# A minibinder for a DUF3237 domain-containing protein from an Acidobacteriota bacterium

Target sequence: MSETMSVQELVYDETVQLTEMTDFGIDLQSALSGTKAIPPEGVRVNVRFEGELTGPKLKGKIVGTDYLLVRGDGVAKLNVHGVITTDDGERIAFHADGVSIPQEGSPTSQVRENVTLHTAASKYSWVNRLQFWATGQADLSTRKVTLKGYSA

Starting binder sequence: SLEELDRRFKEALNQFLEQNRERLEGANSPEEMIQLFEEFKAFLRARGIPTEKVKSHLFYRIVQLFLSQ

All structures and binding outcomes here were computed, not measured.

## Trial 1

The changes p.Lys10Met + p.Ile34Ala ranked lower than the starting design, which served as the reference. In binder helix 1, methionine still lay against the target's Gln29 and Ser30, but lost lysine's salt bridge to Asp27 and hydrogen bond to Ser30. In helix 2, alanine gave up isoleucine's packing on target Gly105 and Pro107. Either loss could have been responsible.

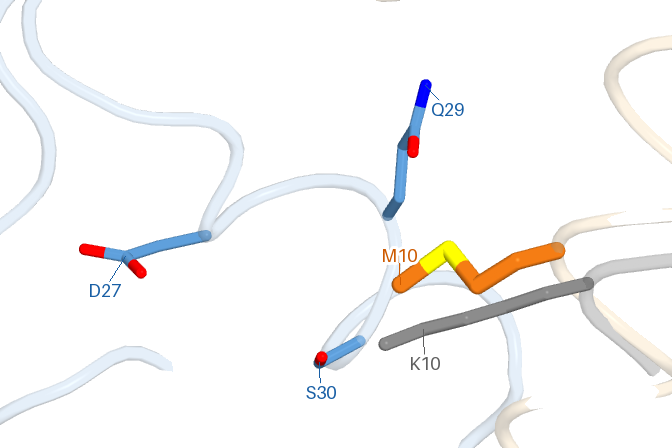
The change p.Lys10Met beside target Asp27, Gln29 and Ser30, with the old side chain gray, the new one orange and target residues blue. In every panel, a dashed line is a polar contact in that particular model; a bond that most other predictions lack is treated as absent in the text.

## Trial 2

With p.Val54Asn + p.Leu58Arg, predicted affinity decreased sharply. The binder's loop residue Val54 and helix 3 residue Leu58 had both rested on target Leu32, with Leu58 also meeting Ala31. The variant could not be placed reliably, plausibly because polar and charged groups are poor covers for a hydrophobic patch.

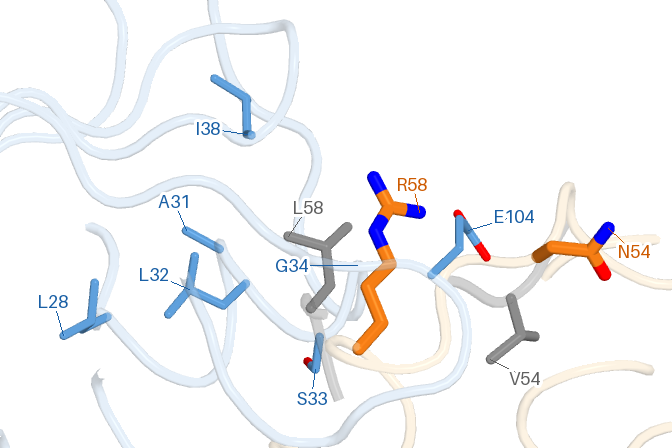
The changes p.Val54Asn + p.Leu58Arg near target Ala31, Leu32 and Ser33.

## Trial 3

The pair p.Leu5Ala + p.Phe59Gln ranked far lower. Binder Leu5, in helix 1, had contacted target Thr35, while Phe59, in helix 3, had pressed against target Leu32. No dependable binding arrangement emerged. Both changes removed hydrophobic bulk, but their effects could not be separated.

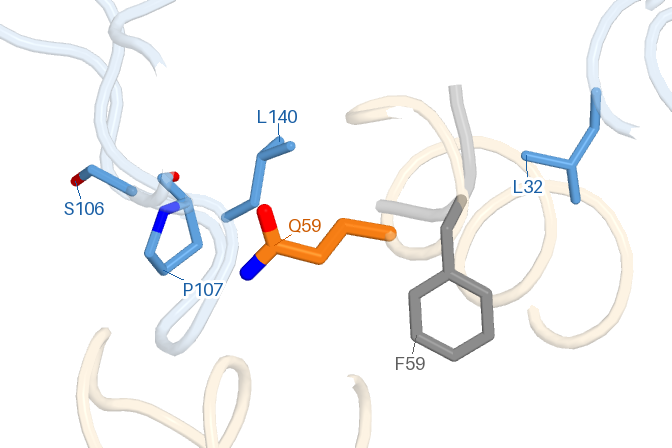
The change p.Phe59Gln, overlaid on the earlier design's pose, with target Leu32, Ser106, Pro107 and Leu140.

## Trial 4

Predicted affinity was much lower for p.Asp6Ser + p.Tyr60Arg. Binder Asp6 had hydrogen-bonded from helix 1 to target Ser30, Ser33 and Thr35, and Tyr60 had packed from helix 3 against target Ser106, Pro107 and Leu140. The variant's position was uncertain. Serine probably could not reproduce the carboxylate's bonds, and arginine may have been a poor substitute for an aromatic ring.

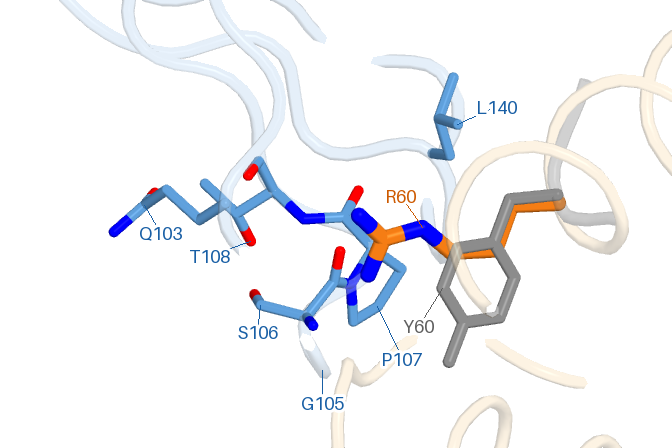
The change p.Tyr60Arg, overlaid on the earlier design's pose, near target Ser106, Pro107 and Leu140.

## Trial 5

The change p.Leu65Met was predicted to be harmless, ranking about level with the reference, and was not kept. Both side chains reached from binder helix 3 to target Met21, and binder Leu58 added a contact with target Leu28. One hydrophobic residue apparently stood in for the other.

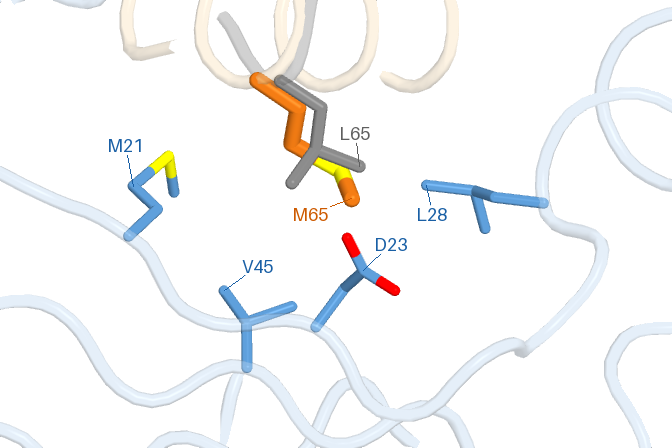
The change p.Leu65Met among target Met21, Asp23, Leu28 and Val45.

## Trial 6

Together, p.Ile34Glu + p.Phe40Tyr were predicted to be harmful. These binder helix 2 residues had contacted separate parts of the target: Ile34 the loop at Gly105 and Pro107, and Phe40 the helix at Leu32. The new complex was too uncertain to read, but a charge or hydroxyl may have been costly against these largely nonpolar surfaces.

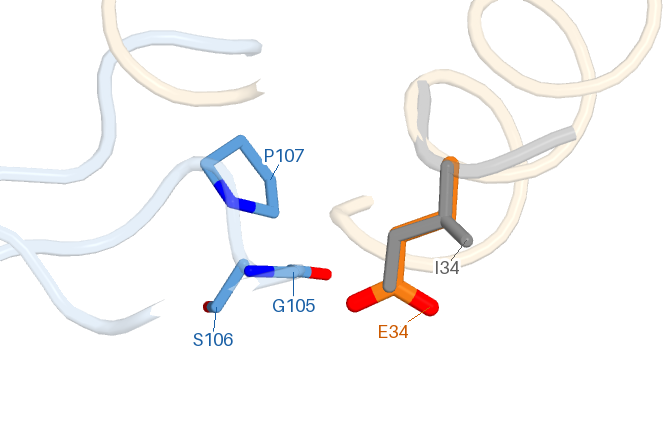
The change p.Ile34Glu beside target Gly105, Ser106 and Pro107.

## Trial 7

Predicted affinity decreased with p.Lys55Phe. This binder loop position had only grazed target Leu32, and the ring merely brushed Leu32 and Ile38. Elsewhere, the backbone of binder Leu24 and Glu25 gained hydrogen bonds to target Arg143, while binder Asp6, Leu13 and Met33 lost packing on target Thr35, Leu32 and Ser141, respectively. The binder may have shifted unfavorably.

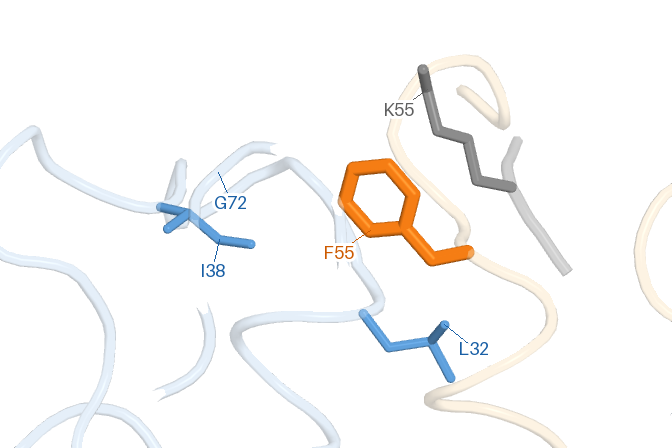
The change p.Lys55Phe with target Leu32, Ile38 and Gly72.

## Trial 8

The combination p.Ile34Leu + p.Arg61Asn ranked lower. Leucine at binder position 34 retained target Gly105 but lost Pro107, suggesting that shape mattered as well as hydrophobicity. In binder helix 3, the shorter asparagine lost arginine's contact with target Val70 and only skimmed Leu140. Neither change was tested alone.

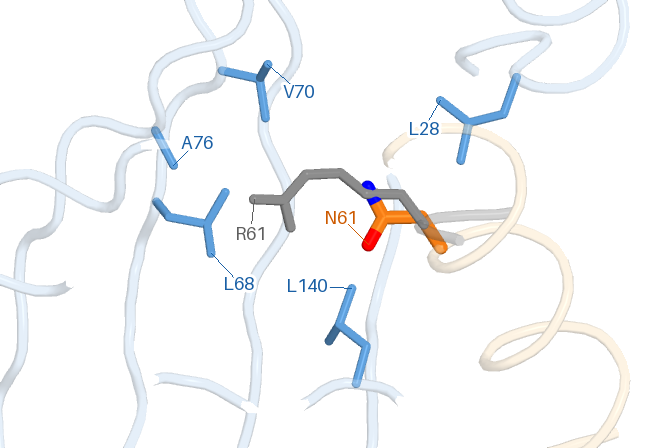
The change p.Arg61Asn with target Leu28, Leu68, Val70, Ala76 and Leu140.

## Trial 9

Predicted affinity increased with p.Ala27Val, and this design became the reference. Alanine, in the loop after binder helix 1, had scarcely reached target Ser141, whereas valine packed against it. The extra methyl groups probably filled a small gap.

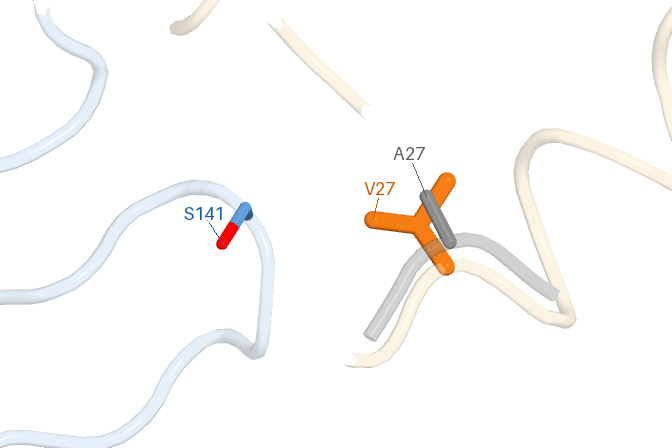
The change p.Ala27Val next to target Ser141.

## Trial 10

Against the new reference, p.Val27Arg + p.Arg61Asn ranked lower. Arginine at binder position 27 made no lasting target contact, forfeiting valine's fit against Ser141. Binder Arg61 had lightly touched target Leu28, Leu68, Val70, Ala76 and Leu140, whereas asparagine brushed only Leu140. Reduced coverage at either site could have explained the drop.

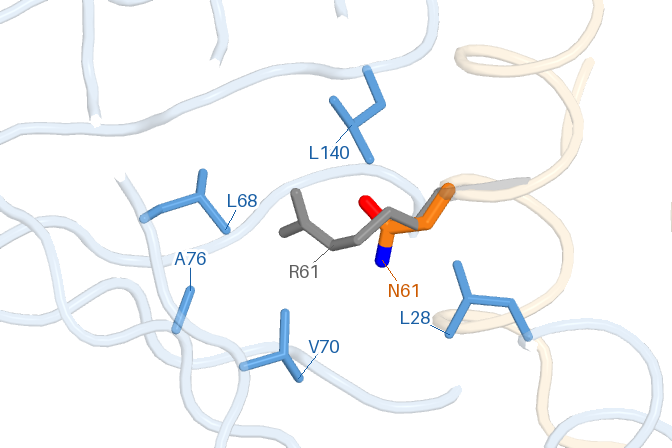
The change p.Arg61Asn near target Leu28, Leu68, Val70, Ala76 and Leu140.

## Trial 11

Predicted affinity fell steeply with p.Phe9Ser + p.Leu65Met. Binder Phe9, in helix 1, had covered target Leu32 and Ser33, and binder Leu65 had met target Met21, Ile26 and Val45. No trustworthy complex was obtained. Since p.Leu65Met alone had been tolerated in the starting design, losing the phenylalanine ring was the likelier cause.

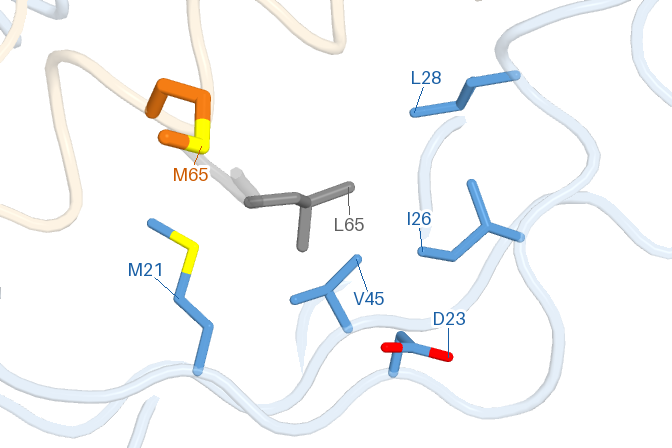
The change p.Leu65Met, overlaid on the earlier design's pose, with target Met21, Ile26 and Val45.

## Trial 12

The changes p.Ala42Glu + p.Val54Phe were predicted to be harmful. Binder position 42, in helix 2, had no stable target contact before or after. Phenylalanine at binder position 54 still met target Leu32, but binder Leu13 lost its contact there. The larger ring may have crowded that patch, although an effect of glutamate could not be excluded.

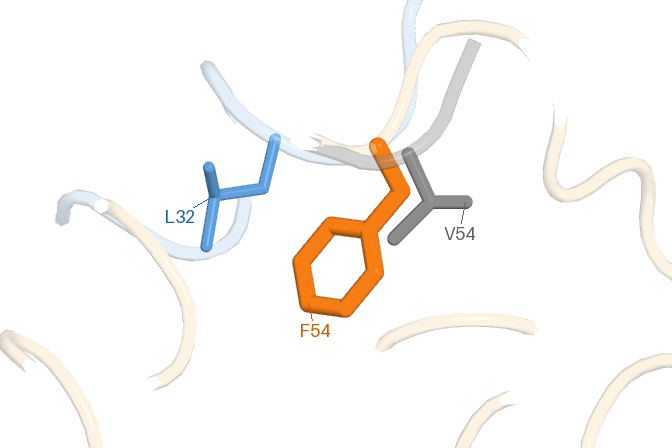
The change p.Val54Phe beside target Leu32.

## Trial 13

The pair p.His57Asn + p.Arg61Ile ranked higher and was carried forward as the reference. In binder helix 3, histidine's packing on target Pro102 gave way to glancing contacts with Gly74 and Pro102. Isoleucine, like arginine, touched target Leu28, Val70 and Leu140 only lightly, while binder Leu65 gained target Asp23. The contacts did not clearly explain the gain. Isoleucine may have suited these nonpolar surroundings better than arginine or asparagine, but neither change was isolated.

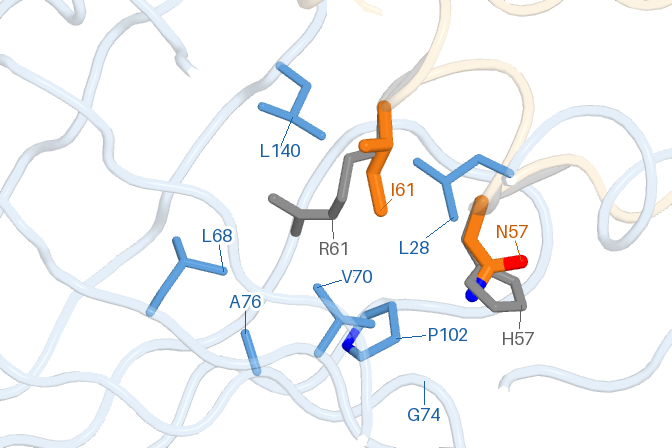
The changes p.His57Asn + p.Arg61Ile with target Leu28, Val70, Gly74, Pro102 and Leu140.

## Trial 14

Predicted affinity was lower with p.Leu13Met + p.Pro30Phe. Methionine in binder helix 1 preserved leucine's contacts with target Gln29 and Leu32. At binder position 30, phenylalanine kept target Pro107, lost Thr108 and gained a backbone hydrogen bond to Ser141. This mixed exchange left the cause unclear, though proline's rigidity may have helped organize the start of helix 2.

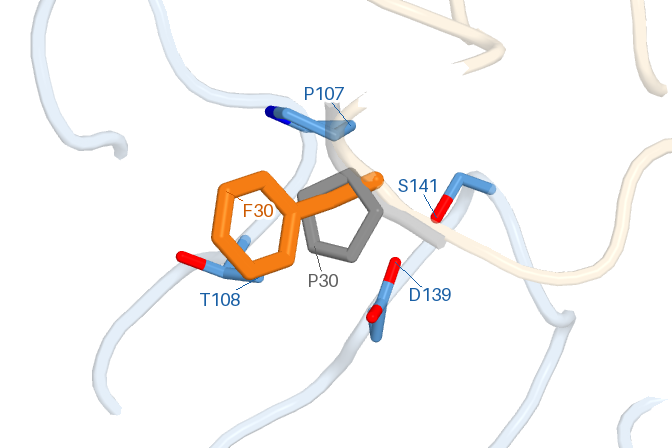
The change p.Pro30Phe with target Pro107, Thr108, Asp139 and Ser141.

## Trial 15

With p.Tyr60Phe + p.Leu67Met, predicted affinity was essentially unchanged, and the reference stood. Binder Phe60 packed on target Ser106, Pro107 and Leu140 as tyrosine had, suggesting that the hydroxyl was dispensable. Further along helix 3, Met67 lost leucine's faint contact with target Arg143. New hydrogen bonds from binder Ser56 to target Glu104 brought no net benefit.

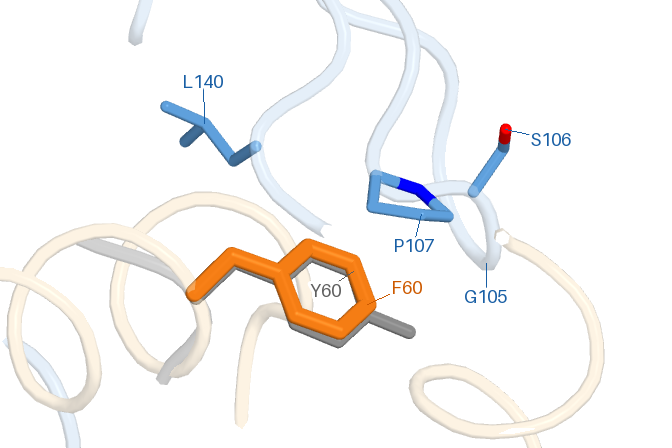
The change p.Tyr60Phe with target Gly105, Ser106, Pro107 and Leu140.

## Trial 16

On its own, p.Leu58Val was predicted to be harmful. Valine kept target Ala31 and Leu32 and added Leu28, and the backbone of binder Lys55 gained a hydrogen bond to that of target Leu32. However, binder Asp6 lost its hydrogen bond to target Thr35, and binder Lys10 its packing on target Ser30. The shorter side chain may have reseated the binder at helix 1's expense, and valine is also a poorer helix former than leucine.

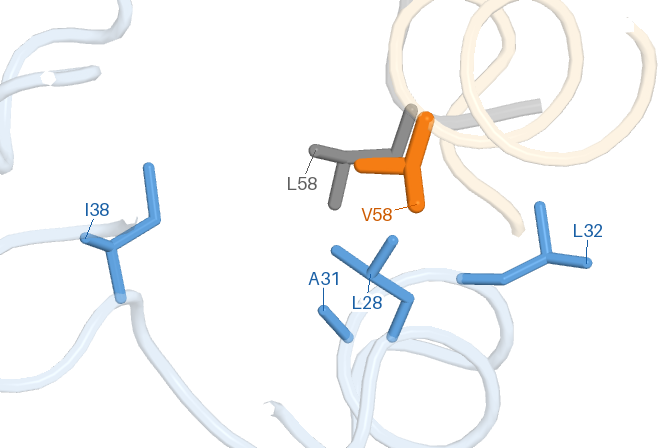
The change p.Leu58Val among target Leu28, Ala31, Leu32 and Ile38.

## Trial 17

The changes p.Lys53Gly + p.Phe66Tyr were predicted to be helpful and were kept. Binder Lys53, in a loop, had lightly touched target Leu32, Ser33 and Gly34, while glycine brushed only Leu32. Binder position 66, in helix 3, had no persistent target contact either way, and binder Asp6 regained packing on target Thr35. These contacts explained little, though glycine may have eased the loop's turn.

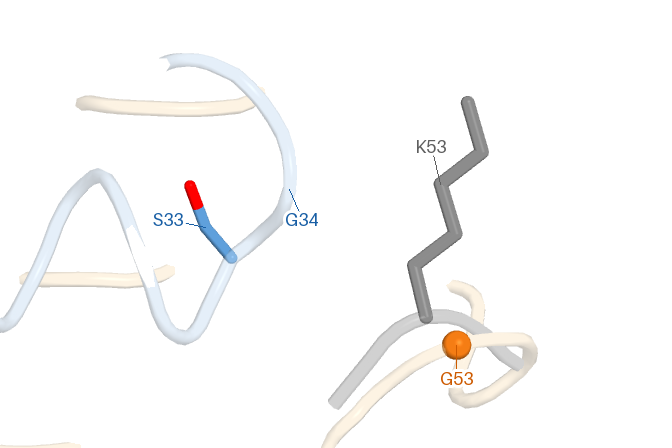
The change p.Lys53Gly near target Ser33 and Gly34.

## The best design and what the target wants

The design from trial 17 was the best overall and ranked far higher than the start, with a confidently modelled interface. It carried p.Ala27Val + p.Lys53Gly + p.His57Asn + p.Arg61Ile + p.Phe66Tyr.

Final binder sequence: SLEELDRRFKEALNQFLEQNRERLEGVNSPEEMIQLFEEFKAFLRARGIPTEGVKSNLFYIIVQLYLSQ

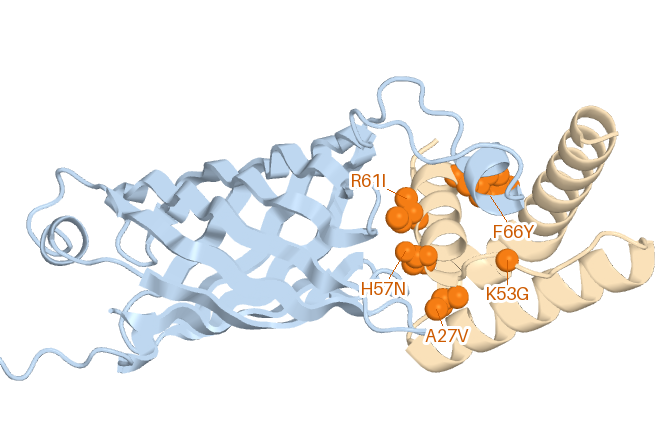
The final complex, with the target pale blue, the binder pale orange and side chains differing from the start as orange spheres.

The predictions favored hydrophobic cover for target Leu32, supplied by binder Phe9, Val54, Leu58, Phe59 and Ile62. Beside it, they favored polar partners: binder Asp6 for target Ser30, Ser33 and Thr35, and binder Lys10 for target Asp27 and Ser30.

Around target Pro107, the favored binder residues were Pro30, Met33, Ile34 and an aromatic ring at position 60. Compact Val27 suited target Ser141, and leucine or methionine at binder position 65 suited target Met21. Binder Gln64, never varied, hydrogen-bonded to target Arg143 and the Leu140 backbone. Gly53 with Tyr66, and Asn57 with Ile61, were supported only as pairs.

The predictions argued most strongly against polar or charged replacements for the binder's hydrophobic residues around target Leu32 and Pro107, although that evidence came from paired changes. They also discouraged shortening binder Leu58 or placing phenylalanine at binder positions 54 or 55. They favored preserving this central packing and making modest adjustments around its edges.